The target was a bacterial 2Fe-2S ferredoxin-type domain-containing protein.

Target sequence: MITFKLNGKTVQGDGGEYILPVAQRNGVEIPTLCHHKVLEPAGMCRLCTVELFDGRRSRFVTSCNYPIWEGMEVKTDSARVRQGRKLIVEMLLARCPDVPVLKRLGTEYGVEEPCLSG

Starting minibinder sequence: GLSKEEKYEKYRKFFKKIAKKFKDFFRSFVEDNEEEYKEYKRAFKIKTKKFEKELKELADKGASDEAILDLILEAISFFMSHDPDEIIEIAKNS

Here is the predicted structure of the unmutated complex.
Amino acid sequence: MITFKLNGKTVQGDGGEYILPVAQRNGVEIPTLCHHKVLEPAGMCRLCTVELFDGRRSRFVTSCNYPIWEGMEVKTDSARVRQGRKLIVEMLLARCPDVPVLKRLGTEYGVEEPCLSG
Amino acid sequence: GLSKEEKYEKYRKFFKKIAKKFKDFFRSFVEDNEEEYKEYKRAFKIKTKKFEKELKELADKGASDEAILDLILEAISFFMSHDPDEIIEIAKNS
């Protein structure tokens, strides 16, 4: 049993578990598009990115494949996380402008539709 | 349509615009250490120039807009998946 902070709340998970499943069962929504058929060929959806403080510095990790460890501090919606997701959504919308889930994410993160012409 | 050269310049400008936004965003993780930030900026420039060369090769081959945008997504994903120390080390070895 591993105990860590998720958005300031103490949560628990099993050894070898990733951040994403623990967040999901605690009602924390983290956007993911890793298996979307239109986006899957790129293999580059980093929307599940979260901020990890390891006791010394913060960095980004992908919650879908980053294992939990005792005493980590995870933020899923910090200003840095939201800005990082905004950049990813902006790029994904330039690639696939007509995908409904991307349009909704664009609205959520304040992405203005990028223009590649002119 | 656009010539291959015009297509390259279009996507090069777009790539540099996005890359600058990402560099400025990632600065917040290293700004407390001036030496690390200077090395990060240099490493970032080395890697962006490598991606620009790959972008030119794709444009010269007549690659689709989608393929070129996929390369740009690969570049962004690379910077998102590595902390500054890792990017610095990778740039030294490339």

All structures and outcomes described here were computed, so every statement about binding is a prediction rather than a measurement.

## Variant 1

I18L and S77T left the predicted ranking essentially unchanged. On the binder's first helix, Leu18 still met target Glu90 and also reached Met91, while Thr77 on the third helix only grazed target Met44. Binder Ser28 gained hydrogen bonding to target Arg80, without evident benefit. The starting design remained the reference, the best design so far, from which each new variant was made.

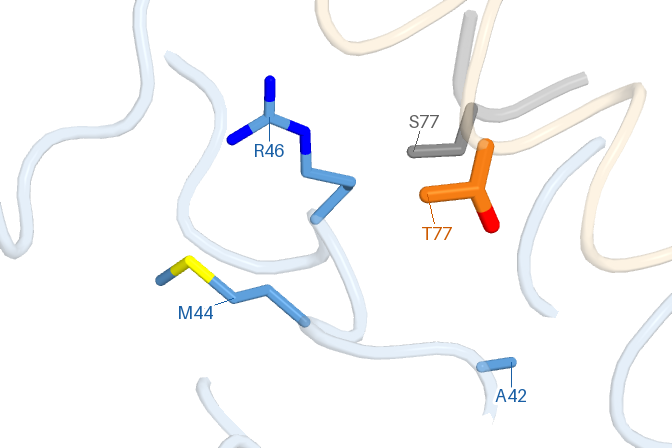
S77T near target Ala42, Met44 and Arg46, with the old side chain in gray, the new in orange and target residues in blue. Throughout, dashed lines are the polar contacts of just the one model drawn; the discussion ignores those that don't recur across predictions.

## Variant 2

With K21R and F25L, the modelled interface improved, and this variant became the reference. Arg21 preserved the first helix's salt bridge to target Glu90 and its packing on Leu87, despite lying near the like-charged Lys86. Leu25 retained target Phe60, Arg80 and Gln83 but not Gly84, and binder Ser28 hydrogen-bonded to Arg80. The smaller leucine may have fitted better, although neither mutation was tested alone.

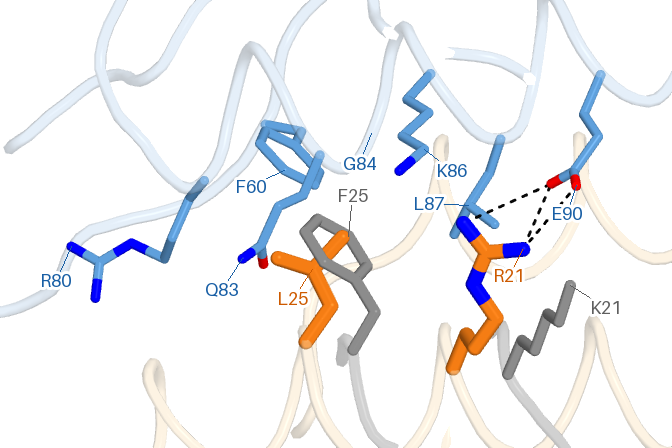
K21R and F25L beside target Phe60, Arg80, Gln83, Lys86, Leu87 and Glu90.

## Variant 3

The variant carrying L69I and D70E was predicted to bind worse. On the third helix, Glu70 kept the salt bridge to target Arg95, whereas Ile69 gave up target Met91 and Ala94 and reached Leu116. Poorer hydrophobic packing by the β-branched isoleucine was the likelier cause.

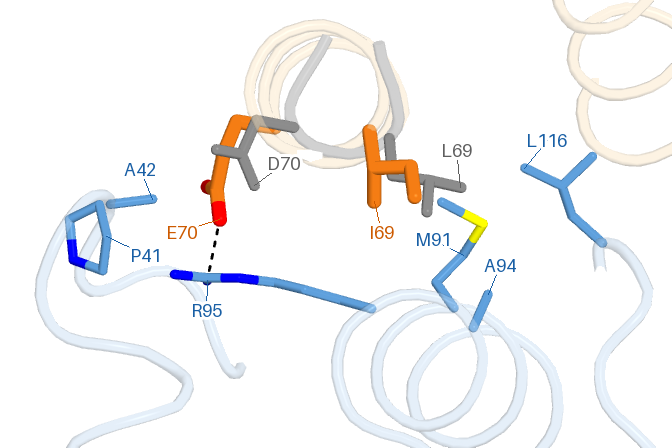
L69I and D70E near target Met91, Ala94, Arg95 and Leu116.

## Variant 4

L25F together with P84Q had a negative predicted effect. Phe25 met the same target residues as leucine had, and Gln84, on the fourth helix, rested against target Arg57. However, binder Phe26 left target Phe60, and binder Ser28 lost its hydrogen bond to Arg80, suggesting that the larger ring disturbed its neighbours.

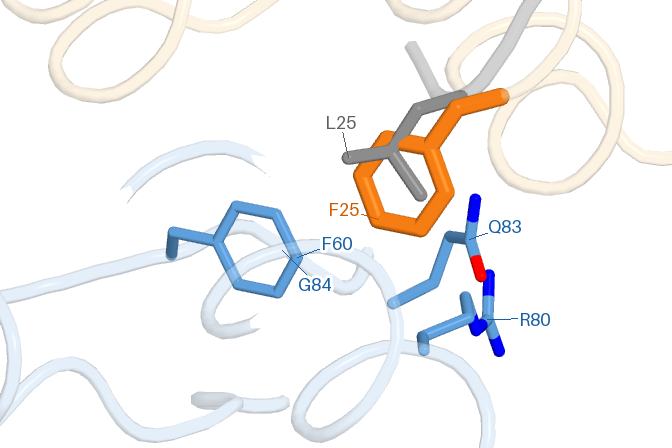
L25F among target Phe60, Arg80, Gln83 and Gly84.

## Variant 5

The combination of S28W and D70Q ranked lower than the reference. Trp28 spread over target Ala79, Arg80 and Gln83, with a backbone hydrogen bond to Arg80, but binder Phe26 lost target Phe60. Neutral Gln70 could not form the salt bridge to target Arg95. The added aromatic surface brought no net gain, and either mutation could have been responsible.

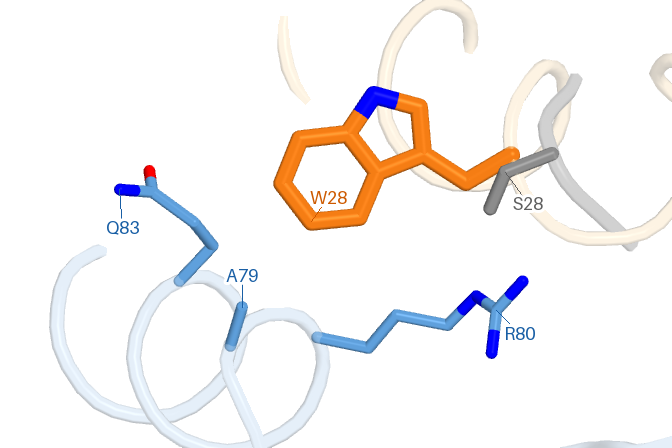
S28W against target Ala79, Arg80 and Gln83.

## Variant 6

S28T and D60N made no appreciable difference to predicted binding, so the reference stood. Threonine retained a hydroxyl group and the hydrogen bond to target Arg80. Binder position 60, on the second helix, had no lasting target contact as either residue.

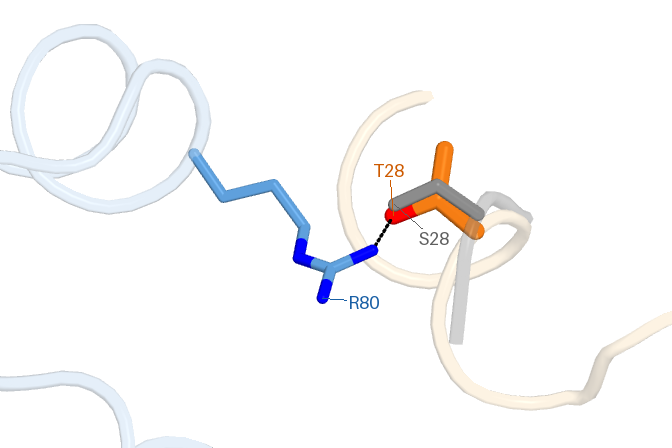
S28T beside target Arg80.

## Variant 7

When L25F was paired with I76T, the modelled interface deteriorated. Phe25 regained target Gly84, but binder Ser28 again lost its bond to Arg80. On the third helix, Ile76 had lain against target Ile88 and Met91, while the smaller, polar threonine only brushed Met91. Both mutations plausibly contributed.

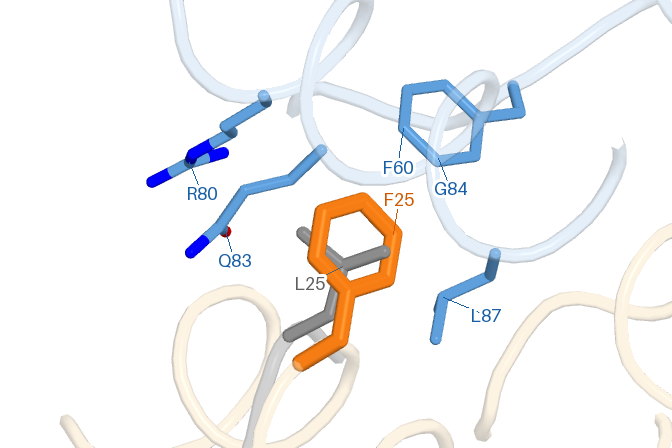
L25F with target Phe60, Arg80, Gln83, Gly84 and Leu87.

## Variant 8

A variant with S77N and D83S was predicted to bind better and replaced the reference. Asn77 packed against target Arg46, which serine had scarcely reached. In the loop after the third helix, Ser83 stayed against target Arg59 without aspartate's salt bridge. Binder Phe29 gained a backbone hydrogen bond to target Arg57, binder Glu36 paired with Arg56, and binder Met80 met Arg46. The binder may have settled more favorably along this arginine-rich surface.

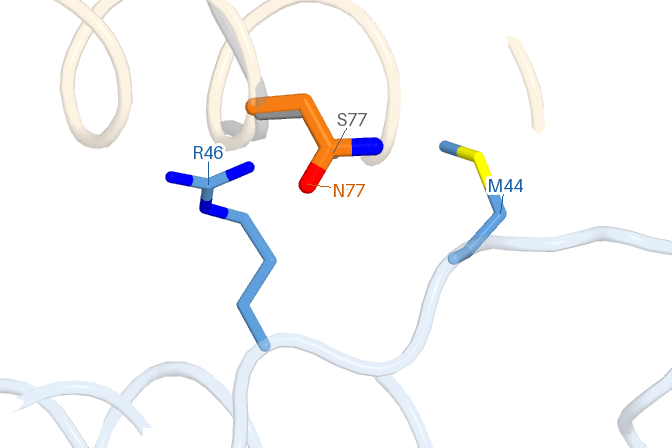
S77N near target Met44 and Arg46.

## Variant 9

The predicted effect of E36M and S83A was neutral, and neither was kept. Met36 abandoned the second helix's salt bridges to target Arg56 and Arg57, and binder Phe29 lost its backbone bond. Ala83 touched both Arg57 and Arg59 on the target, and binder Glu86 paired with Arg57, which may have compensated.

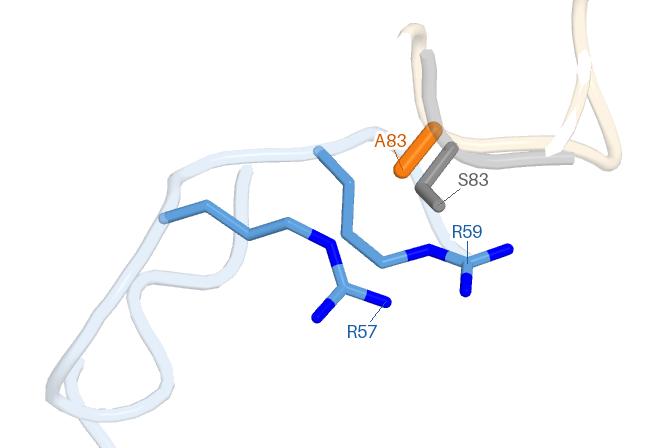
S83A beside target Arg57 and Arg59.

## Variant 10

I72Y and E74R, both on the third helix, made the design less likely to bind, by the model. Tyr72 lay against target Met91 as isoleucine had, and position 74 still had no persistent partner. Binder Glu36 lost target Arg56, while binder Met80 gained a backbone bond to Arg46. These contacts did not clearly explain the result, though tyrosine's bulk or added positive charge facing a basic surface may have mattered.

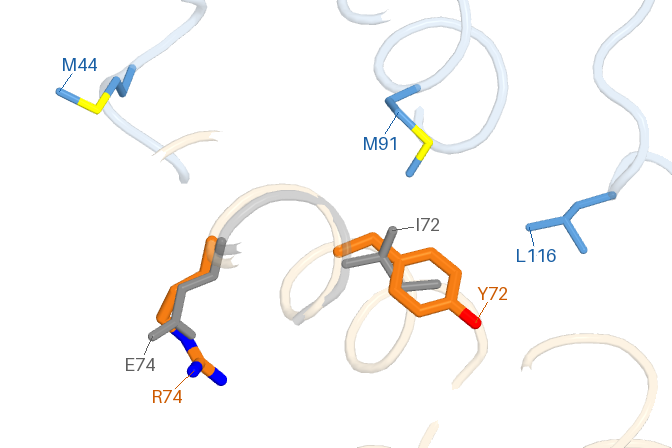
I72Y and E74R with target Met44, Met91 and Leu116.

## Variant 11

With I18D and S28N, the design ranked far lower. Asp18 placed a negative charge beside target Glu90, where isoleucine had made light contact with Leu87 and Glu90. Asn28 kept a backbone hydrogen bond to target Arg80 but lost serine's side-chain bond, and binder Ile76 left target Met91. Charge repulsion at the edge of a hydrophobic patch was a probable, though unisolated, cause.

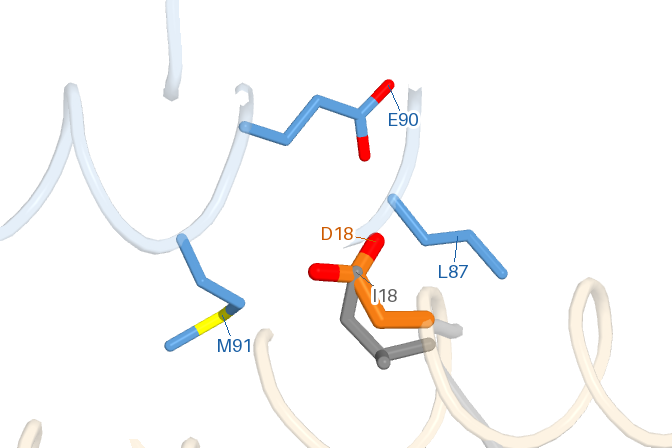
I18D near target Leu87, Glu90 and Met91.

## Variant 12

F22L and D70E left the modelled interface about as favorable as before and were not retained. Leu22 took over the first helix's packing on target Leu87, now joined by binder Ile18. Glu70 hardly reached target Arg95, suggesting that the salt bridge there was dispensable or its loss was offset.

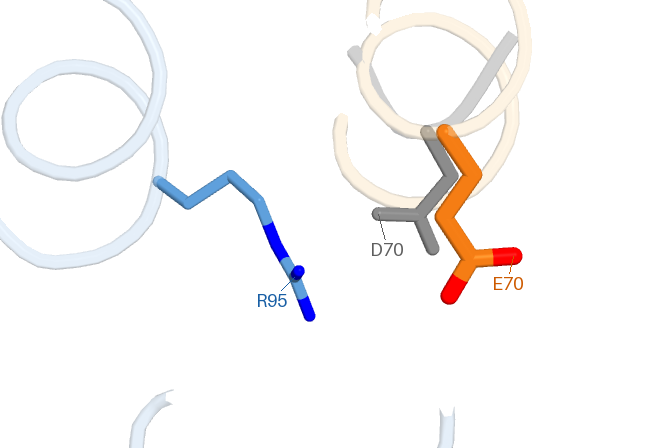
D70E beside target Arg95.

## Variant 13

The variant with F26L and E74H ranked level with the reference, which stayed in place. Leu26 still met target Phe60, so an aromatic ring seemed unnecessary there. His74 made no stable target contact, and the separation of binder Glu36 from target Arg56 carried no evident cost.

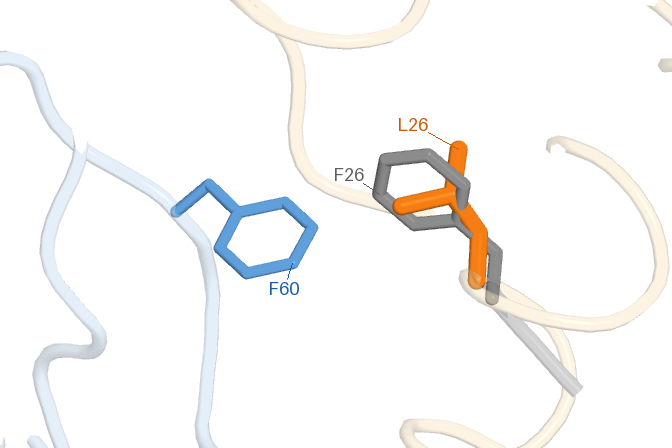
F26L against target Phe60.

## Variant 14

F14K combined with S83Y was predicted to bind worse. On the first helix, Phe14 had covered target Met91, Ala94 and Leu116. Lysine held none of these, and binder Lys10 and Tyr11 also left Leu116. Tyr83 added a hydrogen bond to target Asp54 and packing on Arg57, but these apparently could not offset the loss of the hydrophobic cluster.

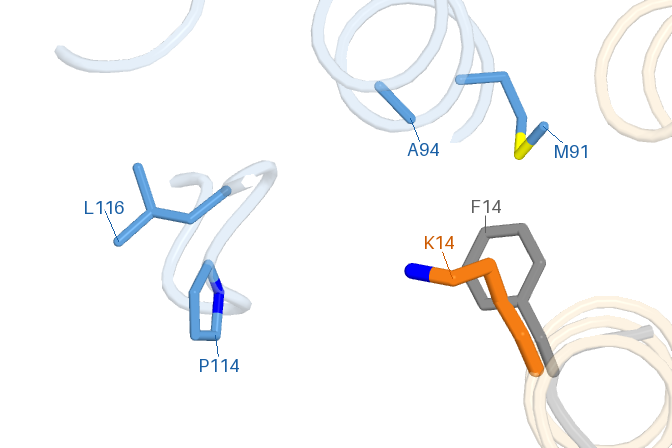
F14K near target Met91, Ala94, Pro114 and Leu116.

## Variant 15

The predicted effect of F29L and H82R was negative. Phe29 had spanned target Glu51, Ser58, Arg59, Phe60 and Arg80, with a backbone bond to Arg57, whereas leucine reached only Ser58 and Arg80. In the binder's loop, Arg82 merely skimmed target Arg59, as histidine had, and binder Ser83 lost that residue. Loss of the broad ring was the likelier explanation, although the added positive charge may have contributed.

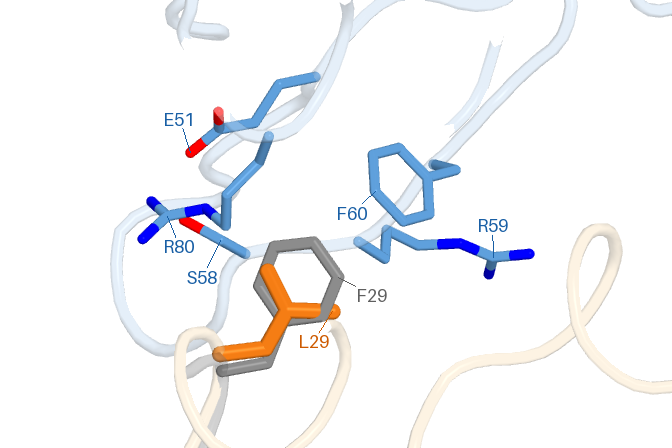
F29L with target Glu51, Ser58, Arg59, Phe60 and Arg80.

## Variant 16

V30F alone made the design more likely to bind, by the model, and was carried into the reference. Like valine, Phe30 on the first helix contacted target Arg57, and binder Phe29 now packed there too. Aromatic faces suit arginine's flat, positively charged group. This may have outweighed the loss of binder Lys10's hydrogen bond to target Leu116 and of binder Ile76's contact with Met91.

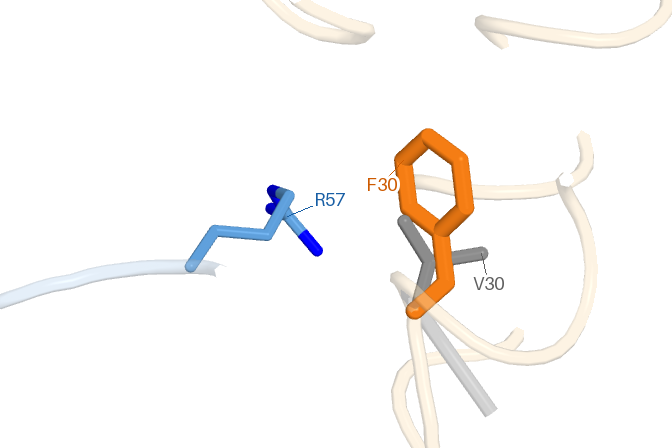
V30F against target Arg57.

## Variant 17

Predicted binding held steady with E66N and L73I, and neither was adopted. On the third helix, Asn66 kept contact with target Arg95, while Ile73 exchanged target Met91 for Met44. Binder Phe14 and Ile72 also left Met91, but binder Phe22 and Ile76 took their place, apparently redistributing the packing without net loss.

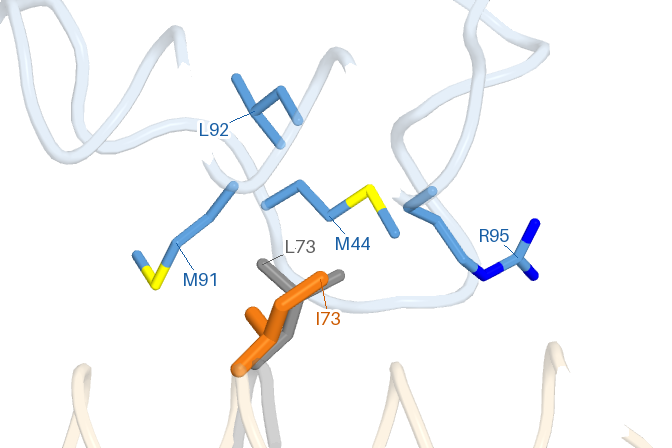
L73I near target Met44, Met91, Leu92 and Arg95.

## Variant 18

The single reversion S83D ranked lower. Asp83 touched target Arg59 but formed no salt bridge, and backbone hydrogen bonds were lost from binder Phe29 to target Arg57 and from binder Ser81 to Arg59. Serine was therefore preferred in this background, perhaps because it let the binder's backbone sit better against the target. This suggested that D83S had contributed to the gain in variant 8.

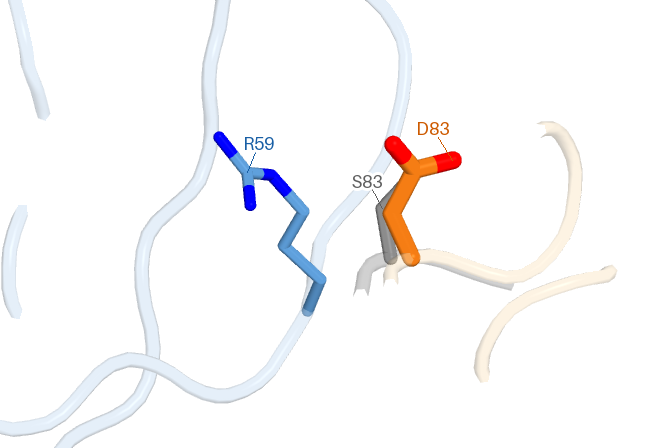
S83D beside target Arg59.

## Variant 19

N33D and L73I produced no clear change in rank and were not kept. Asp33, in the loop after the first helix, came only into marginal contact with target Arg57, which binder Phe29 no longer packed against. Ile73 again traded target Met91 for Met44, and binder Ile76 met Met91 as Phe14 and Ile72 withdrew.

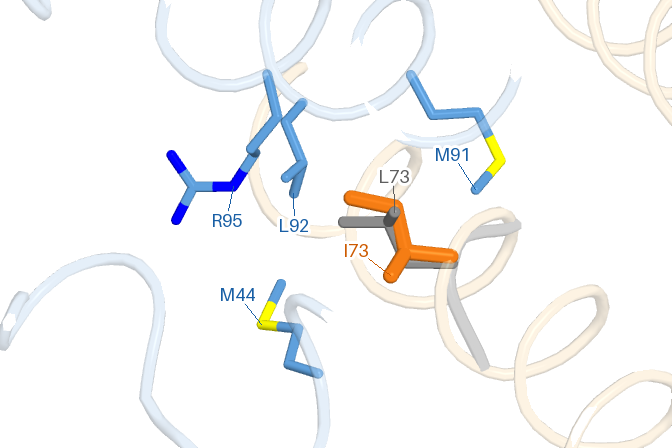
L73I with target Met44, Met91, Leu92 and Arg95.

## The final design and the target's preferences

The best design was variant 16, carrying K21R, F25L, V30F, S77N and D83S. It ranked far higher than the starting design, and its interface was predicted with confidence.

Final sequence: GLSKEEKYEKYRKFFKKIAKRFKDLFRSFFEDNEEEYKEYKRAFKIKTKKFEKELKELADKGASDEAILDLILEAINFFMSHSPDEIIEIAKNS

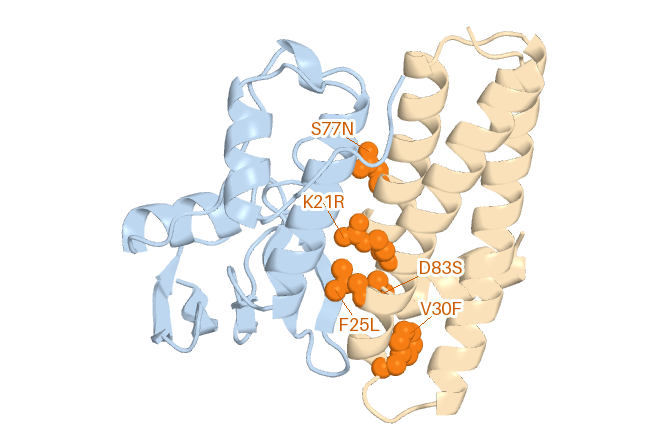
The final complex, with the target in pale blue, the binder in pale orange and side chains differing from the start as orange spheres.

The predictions favored hydrophobic coverage of target Leu87, Met91, Ala94 and Leu116, supplied chiefly by binder Phe14, Ile18, Phe22, Leu69, Ile72 and Leu73. Leucine was tolerated at binder positions 18 and 22, and isoleucine at 73. Variants with a charge at 14 or 18, isoleucine at 69, tyrosine at 72 or threonine at 76 ranked lower, although each carried another mutation.

Around target Phe60 and Arg80, the model favored leucine at binder position 25, a hydrophobic residue at 26, a small hydroxyl-bearing residue at 28 and phenylalanine at 29. The best-isolated preferences lay at target Arg57 and Arg59: phenylalanine over valine at binder position 30, and serine over aspartate at 83. Binder Asn77 against target Arg46, and binder Arg21 paired with target Glu90, also belonged to higher-ranked variants.

Salt bridges from binder Glu36 and Asp70 appeared negotiable, and adding an acid near a target arginine gave no predicted gain. Overall, the predictions favored keeping the hydrophobic cluster intact, presenting aromatic faces to target Arg57 and avoiding negative charge beside target Glu90.